The target is a histidine kinase from unclassified Betaproteobacteria, and the sequence below may be only one domain of it. The chemical problem is that the site is greasy and heavily charged at once. Oily helix faces and a small hydrophobic pocket sit among many arginines and lysines, with a few acids scattered between them. A binder has to bury oily side chains without stranding a charge next to one of the same sign.

Target: MRIGEFCTRYVVQCERTATALEVAQLMRTSHVGDVIVIDQPNGKKLAAGIVTDRDLVVKVLAREVDPTAVTAADIMSGELITAGEANDAYETAELMRFRGVRRLPVVDEDGGLVGIVTLDDLLKVMGDELTILGRVMSRERFQEQRAIR

The binder is an 84-residue minibinder with three helices and a long loop between the first two. This is the starting sequence, and so the first "current lead":

Starting binder: SPFGKPSTEEFFELLLEIIEQSERRGGRDTMDPTNSMTPEELAADYAAADRRINRRFRRKLANPEGLTEEEKAAMRAGIARNLQ

Everything here is computed: the structures are models, and the outcomes come from predicted interface quality, not from measured affinity.

In the starting model, binder helix 1 lies along target residues Y90, A93, R97, L119, L122 and M126. The loop puts M31 among target I50, L104, P105 and I116. Helix 2 runs past target K59, V70 and D74, and helix 3 reaches target R63 and E64. Each design below is compared with the current lead at that point.

The first design is N35D/D50N, one mutation in the loop and one in helix 2. Its effect on binding, judged against the current lead, is a predicted reduction. N35 hydrogen-bonds to the backbone of target G100, while D35 forms a salt bridge with target R54 instead. N50 gains a hydrogen bond to target R63, which D50 hardly reaches. T30 also loses its hydrogen bonds to target D34 and R102, so the new polar contacts may not repay the lost ones. The start remains the lead.

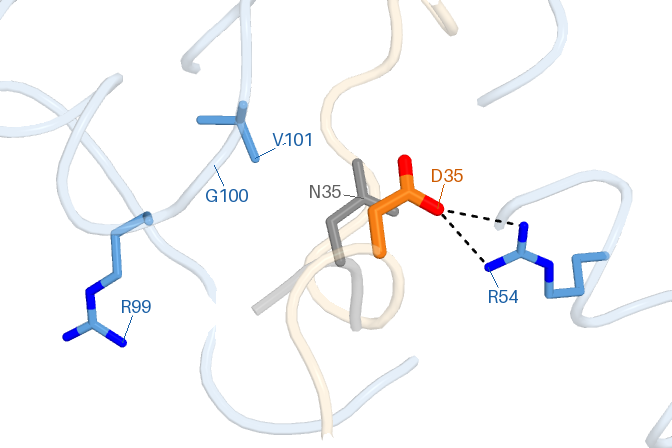
N35D, old side chain in gray and new one in orange, with target residues R54, R99, G100 and V101 in blue. Dashes in these pictures mark polar contacts in a single prediction; a bond that most other predictions lack is treated as absent in the text.

Next is D45H/G78Q, in helix 2 and helix 3. The model shows improved binding to the target. D45 has a salt bridge with target K59 but sits close to target D55, a like charge. H45 drops both and hydrogen-bonds to target K59, S77 and E79. Binder G78 has no steady contact, whereas Q78 hydrogen-bonds to the backbone of target R63 and rests on V65. Relief from the D45–D55 repulsion plausibly helps, but the two mutations aren't separated. Both carry forward.

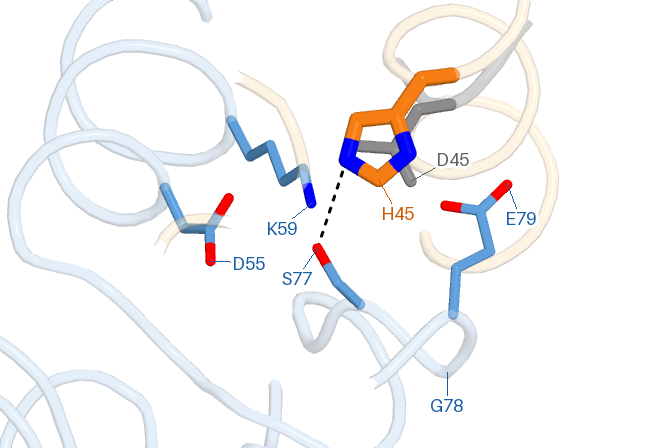
D45H with target residues D55, K59, S77, G78 and E79.

T8S/F11Y changes two helix 1 positions. Binding probably persists unchanged, according to the prediction. T8 touches target L130 and S8 has no steady contact. Y11 keeps the F11 contacts with target A89, Y90 and M126, and adds L122 along with a hydrogen bond to its backbone. Tyrosine is still a large aromatic, which may be why the swap is tolerated. The lead is unchanged.

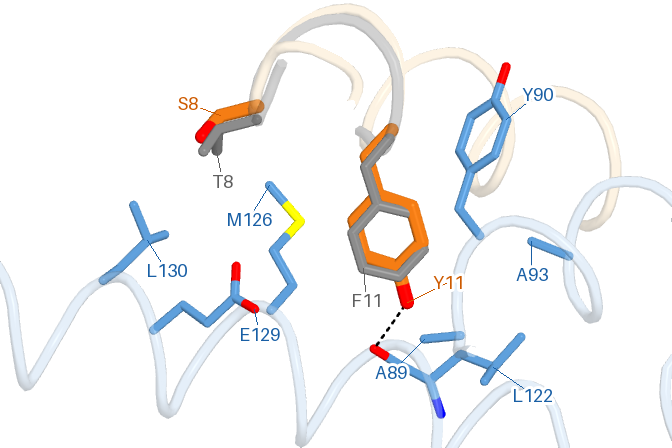
F11Y and T8S with target residues A89, Y90, A93, L122, M126, E129 and L130.

E17W/D29E pairs a helix 1 mutation with a loop mutation. Relative to the current lead, it is predicted to weaken the association with the target. E17 holds a salt bridge with target R97. W17 covers M96, R97 and L119 but can't replace that charge pair. E29 still reaches R103 and also R102, but lands near target D120, another acid. Either change could contribute, and the lead stays put.

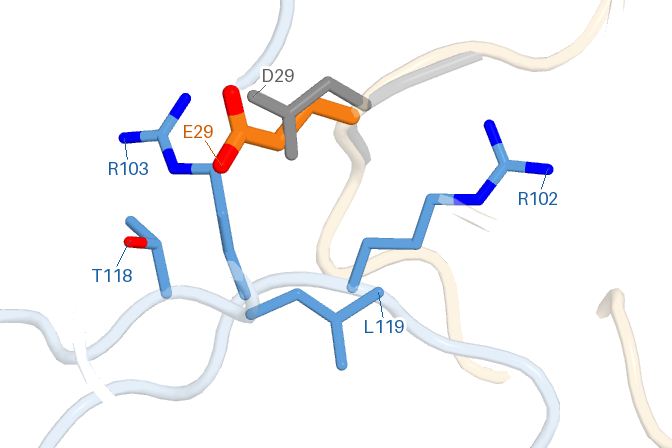
D29E with target residues R102, R103, T118 and L119.

P6V/F12L trims the start of the binder and helix 1. The computed effect on binding, against the current lead, is neutral. V6 still rests on target Y90, and L12 still rests on M126. Both replacements are hydrophobic, so the oily character of these spots survives, which fits the flat result. Neither mutation is kept.

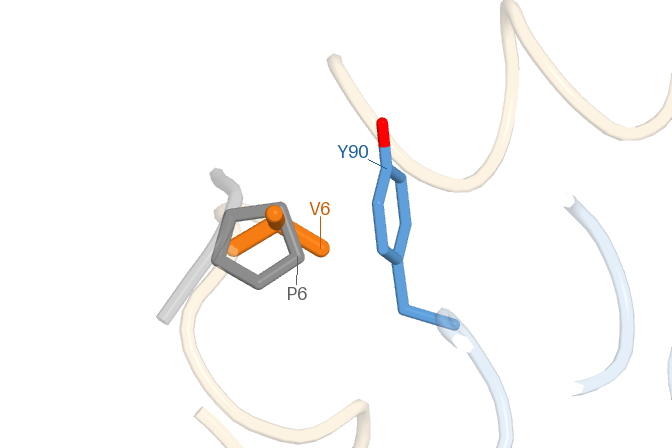
P6V with target residue Y90.

D29A/F57W touches the loop and helix 2. The variant shows reduced binding to the target in the prediction. W57 sits against target A69 and V70 just as F57 does. A29, however, gives up the contact D29 makes with target R103, and K60 loses its hydrogen bond to the backbone of A69. The listed contacts don't say which mutation matters more. The lead holds.

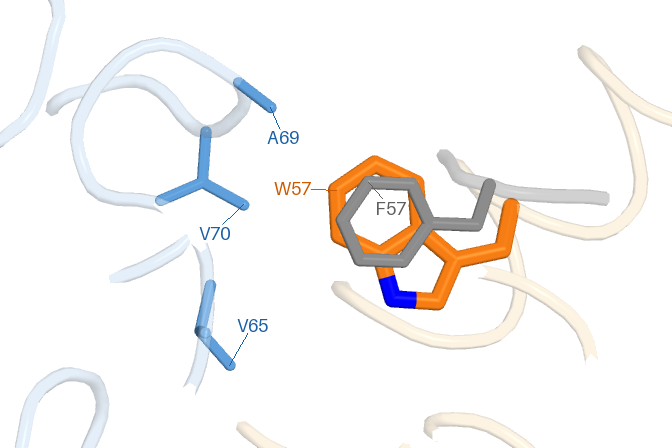
F57W with target residues V65, A69 and V70.

D29S/R56S shortens one loop side chain and one helix 2 side chain. Binding to the target probably deteriorates, by the model's estimate. R56 pairs with target D74 in a salt bridge and lies against V70. S56 keeps only a hydrogen bond to D74. S29 swaps R103 for T52 and a hydrogen bond to D34. Losing the charge pair at 56 is a reasonable suspect, though not an isolated one. The lead is retained.

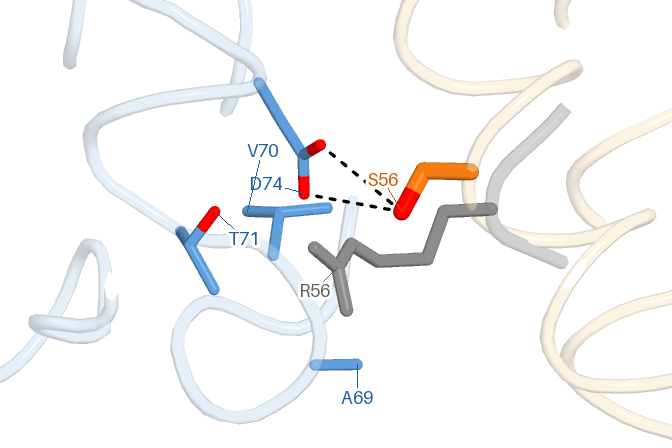
R56S with target residues A69, V70, T71 and D74.

L14E/A49W combines a helix 1 mutation with one in helix 2. Relative to the current lead, it is predicted to weaken the association strongly. L14 nestles against target Y90, A93, E94 and R97. E14 finds a salt bridge with R97 but loses A93 and sits beside E94, a like charge. W49 actually gains contacts, with D74 and I75. Putting a charge into an oily patch is the likelier problem. Nothing is carried forward.

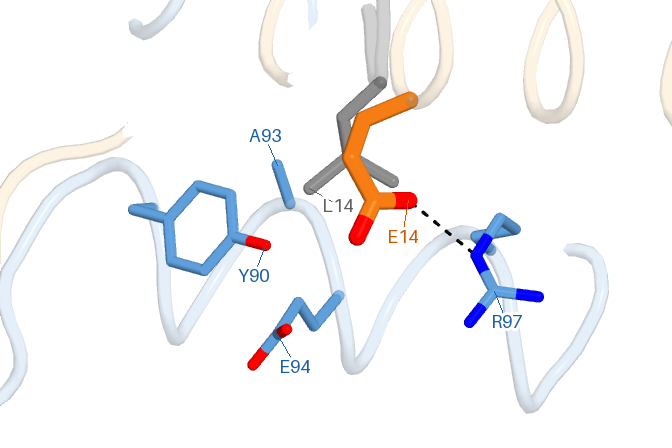
L14E with target residues Y90, A93, E94 and R97.

D50Y/R81Q alters helix 2 and helix 3, both near target R63. The predicted effect, judged against the current lead, is a large reduction. R81 has a salt bridge with target E64 and side-chain hydrogen bonds to the backbones of R63 and E64. Q81 keeps only the hydrogen bond from its own backbone to R63. Y50 replaces D50's salt bridge with R63 by a hydrogen bond and packing. Two charge pairs vanish together, which may explain the size of the drop. The lead survives.

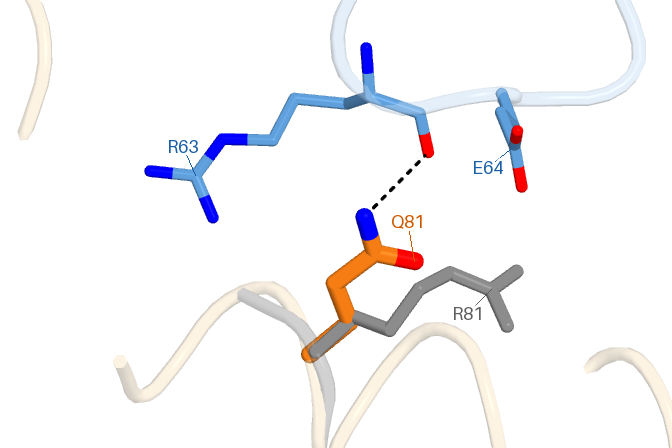
R81Q with target residues R63 and E64.

N35H/F57Y returns to the loop and helix 2. The modelled variant shows unchanged binding to the target. H35 loses the hydrogen bond to the backbone of target G100 and hardly meets that residue. Y57 keeps A69 but lets go of V70. R25 picks up a hydrogen bond to the G100 backbone, which may offset part of the loss. The lead stays as it is.

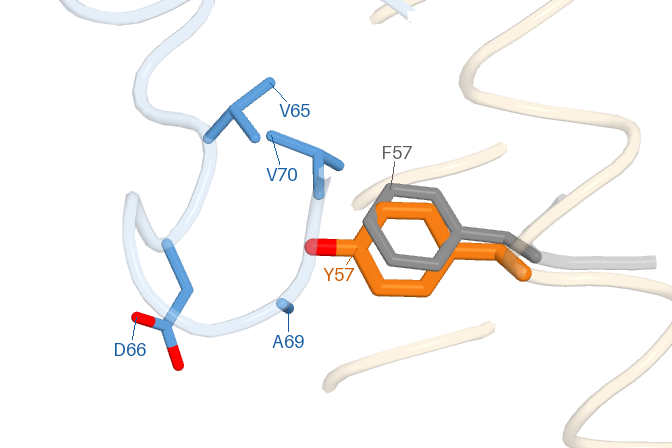
F57Y with target residues V65, D66, A69 and V70.

D50Y/K60L places both mutations in helix 2. Binding to the target probably deteriorates, again as a prediction. Y50 gives up the salt bridge with target R63, though it still rests on R63 and hydrogen-bonds to the backbone of V58. L60 makes no steady contact, so K60's hydrogen bond to the A69 backbone is gone. Both changes remove polar partners, and the blame can't be divided. The lead is kept.

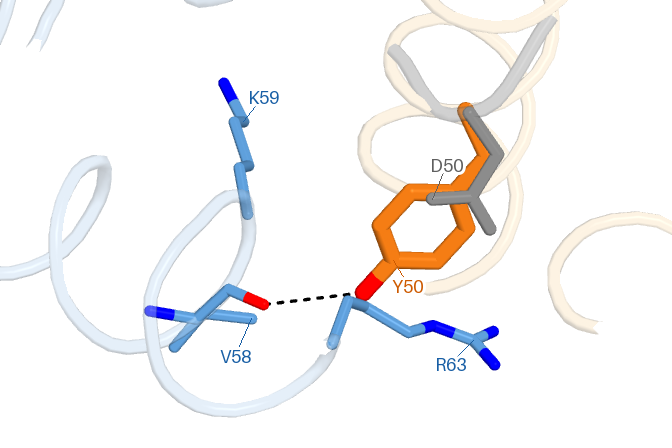
D50Y with target residues V58, K59 and R63.

I18K/R28Y changes helix 1 and the start of the loop. Relative to the current lead, it is predicted to weaken the association with the target, and the binder's pose shifts. I18 is buried against target A93, M96, R97 and L119, while K18 has no steady contact. R28 loses its salt bridge with target D53. A charged lysine is a poor match for an oily, arginine-lined spot. The lead remains.

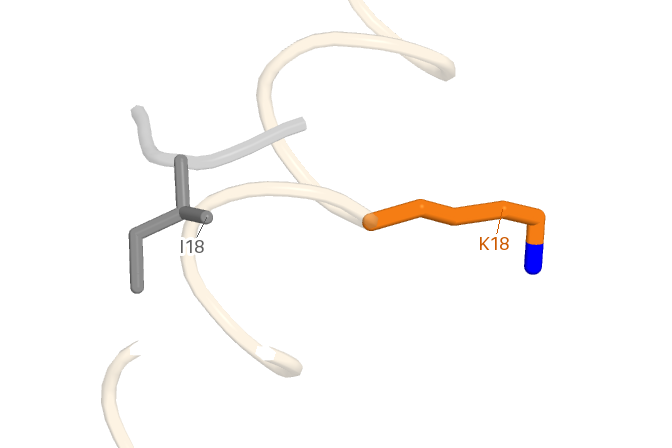
I18K, with the old binder laid onto the new pose and no target residue close enough to be drawn.

P6A/R28Y tries the same loop mutation with a different partner. The effect on binding, judged against the current lead, is predicted to be neutral. A6 still touches target Y90. Y28 trades the salt bridge with D53 for a hydrogen bond and packing on the same residue, and it no longer crowds target R54. Since R28Y is tolerated here, I18K looks like the more likely culprit in the previous design. The lead doesn't change.

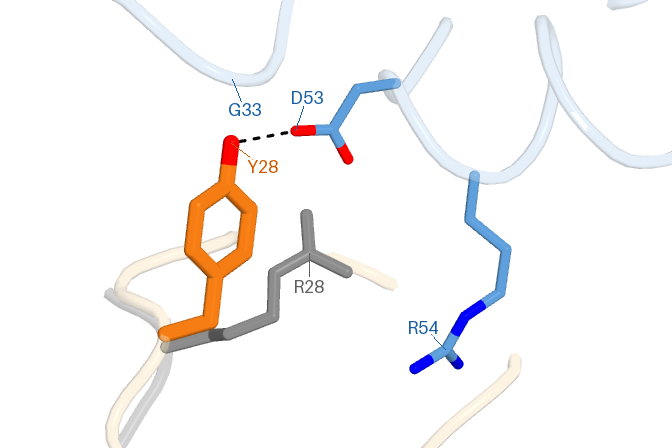
R28Y with target residues G33, D53 and R54.

E17S/D29T revisits helix 1 and the loop. The variant shows reduced binding to the target in the model. S17 keeps a hydrogen bond to target R97 but not the salt bridge. T29 loses R103 and only grazes its new neighbours, and R28 drops its salt bridge with D53. Weaker charge pairing fits the result, without singling out a mutation. The lead carries on.

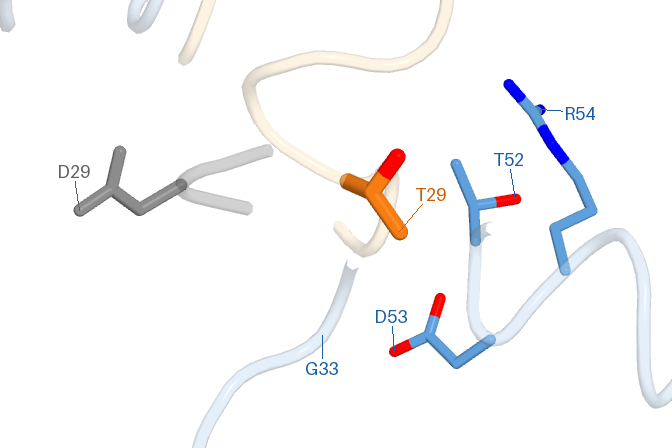
D29T, with the old binder laid onto the new pose, and target residues G33, T52, D53 and R54.

I18Y/R28N puts a bulkier aromatic in helix 1 and a neutral side chain in the loop. Binding to the target probably deteriorates, the prediction suggests. Y18 still meets target R97 and L119, and hydrogen-bonds to the backbone of V101, but loses A93 and M96. N28 has no steady contact, so the salt bridge with D53 goes too. Tyrosine's size may suit this spot poorly. The lead is unaltered.

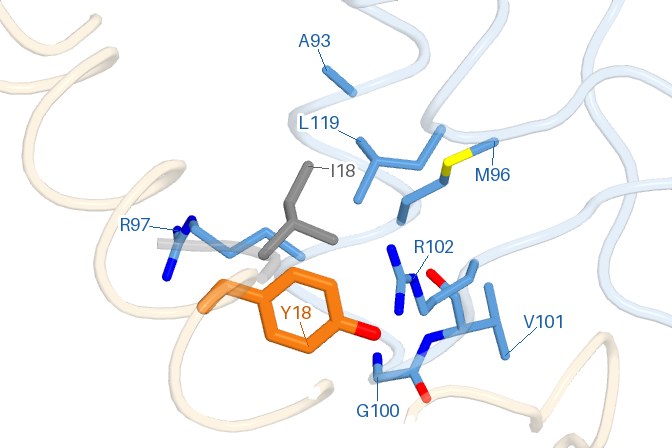
I18Y with target residues A93, M96, R97, G100, V101, R102 and L119.

F3H/D29R changes the binder's tail and the loop. Relative to the current lead, it is predicted to strengthen the association with the target. The contacts don't explain why. Neither F3 nor H3 has a steady contact, and R29 gives up R103 and ends near target R54, a like charge. Elsewhere, R25 gains a hydrogen bond to the G100 backbone, and I18 and T30 gain contact with R102. Both mutations join the lead, alongside D45H and G78Q.

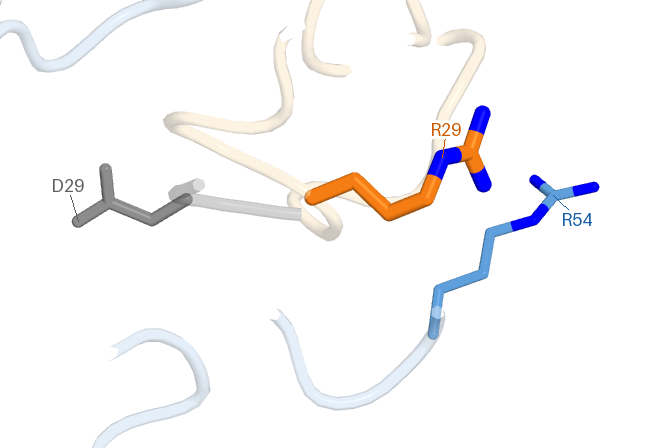
D29R, with the old binder laid onto the new pose, and target residue R54.

I18L/Y46R alters helix 1 and helix 2. The computed effect, judged against the current lead, is a large reduction. L18 keeps target A93, M96, R97 and L119, losing only R102. Y46 rests on V58 and K59, but R46 loses K59 and sits near R54. Adding a positive charge beside a basic patch is the simpler explanation, though I18L isn't cleared. The lead is untouched.

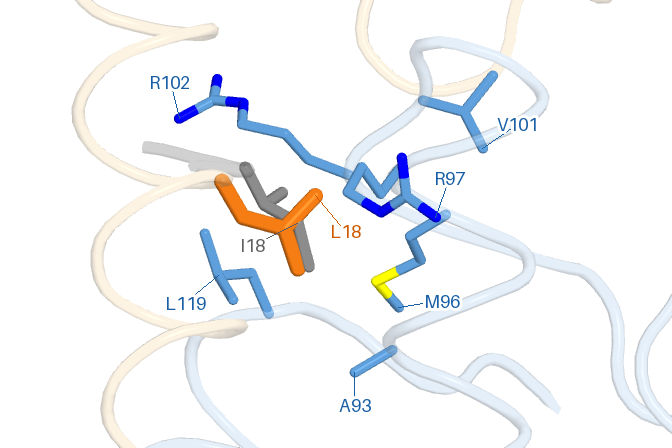
I18L with target residues A93, M96, R97, V101, R102 and L119.

F11Y/A43E tries the tyrosine again, now with a helix 2 mutation. The variant shows unchanged binding to the target, as predicted. Y11 once more adds L122 and a hydrogen bond to its backbone. Neither A43 nor E43 has a steady contact. An aromatic ring at 11 seems to be enough, with or without the hydroxyl. The lead stands.

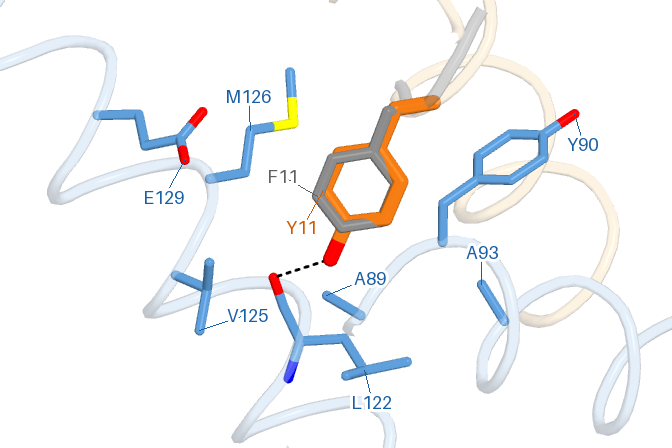
F11Y with target residues A89, Y90, A93, L122, V125, M126 and E129.

L14M/D32L changes helix 1 and the loop. Binding to the target probably deteriorates sharply in the model. M14 keeps A93, E94 and R97 but loses Y90. L32 still touches T52, as D32 does, but no longer carries a negative charge in an arginine-rich area. The contact changes look small for so large a drop, and the pair isn't separated. The lead is not replaced.

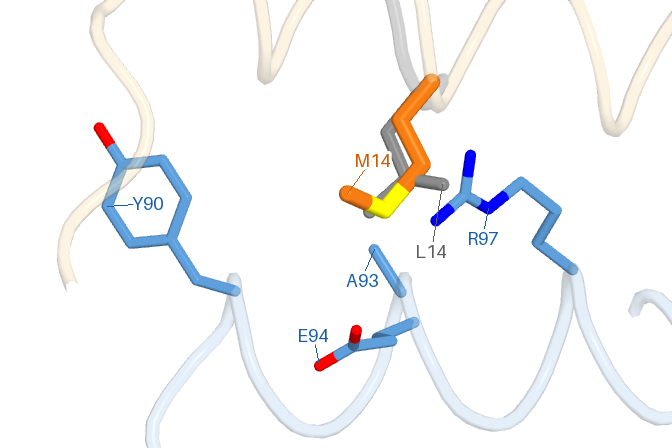
L14M with target residues Y90, A93, E94 and R97.

That leaves the start plus D45H, G78Q, F3H and D29R as the overall best, predicted to bind better than the start:

Final binder: SPHGKPSTEEFFELLLEIIEQSERRGGRRTMDPTNSMTPEELAAHYAAADRRINRRFRRKLANPEGLTEEEKAAMRAQIARNLQ

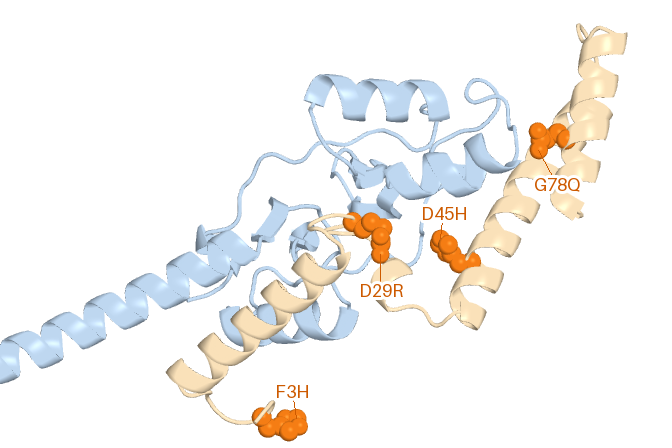
The whole final complex, target in pale blue and binder in pale orange, with the side chains that differ from the start as orange spheres.

So what does this target want, going by the predictions? Along helix 1, they favor hydrophobic side chains facing target Y90, A93, L119 and M126. Keep L14 and I18: every variant there scored worse, though always alongside a second mutation. Positions 6, 11 and 12 are more forgiving, as long as they stay hydrophobic or aromatic.

Around the rim, match the charges. E17 facing R97, D50 facing R63, R56 facing D74 and R81 facing E64 all look worth keeping, since each design that broke one of these pairs did worse. Those were double mutants too, so treat each position as likely, not proven. R28 seems replaceable by tyrosine.

At 45, a neutral or weakly basic hydrogen-bonding side chain looks better than an acid near D55, and a long polar side chain at 78 can reach R63, but that pair was only tested together. At 29, arginine came with a gain while E, A, S and T came with losses, for reasons the contacts don't show. F57 tolerates tyrosine, and N35 tolerates histidine. M31 fills the pocket around L104 and P105 and was never varied, so its importance is inferred from contacts alone.

Avoid charges in the oily helix 1 face, extra positive charge near K59 and R54, and giving up a salt bridge for bulk.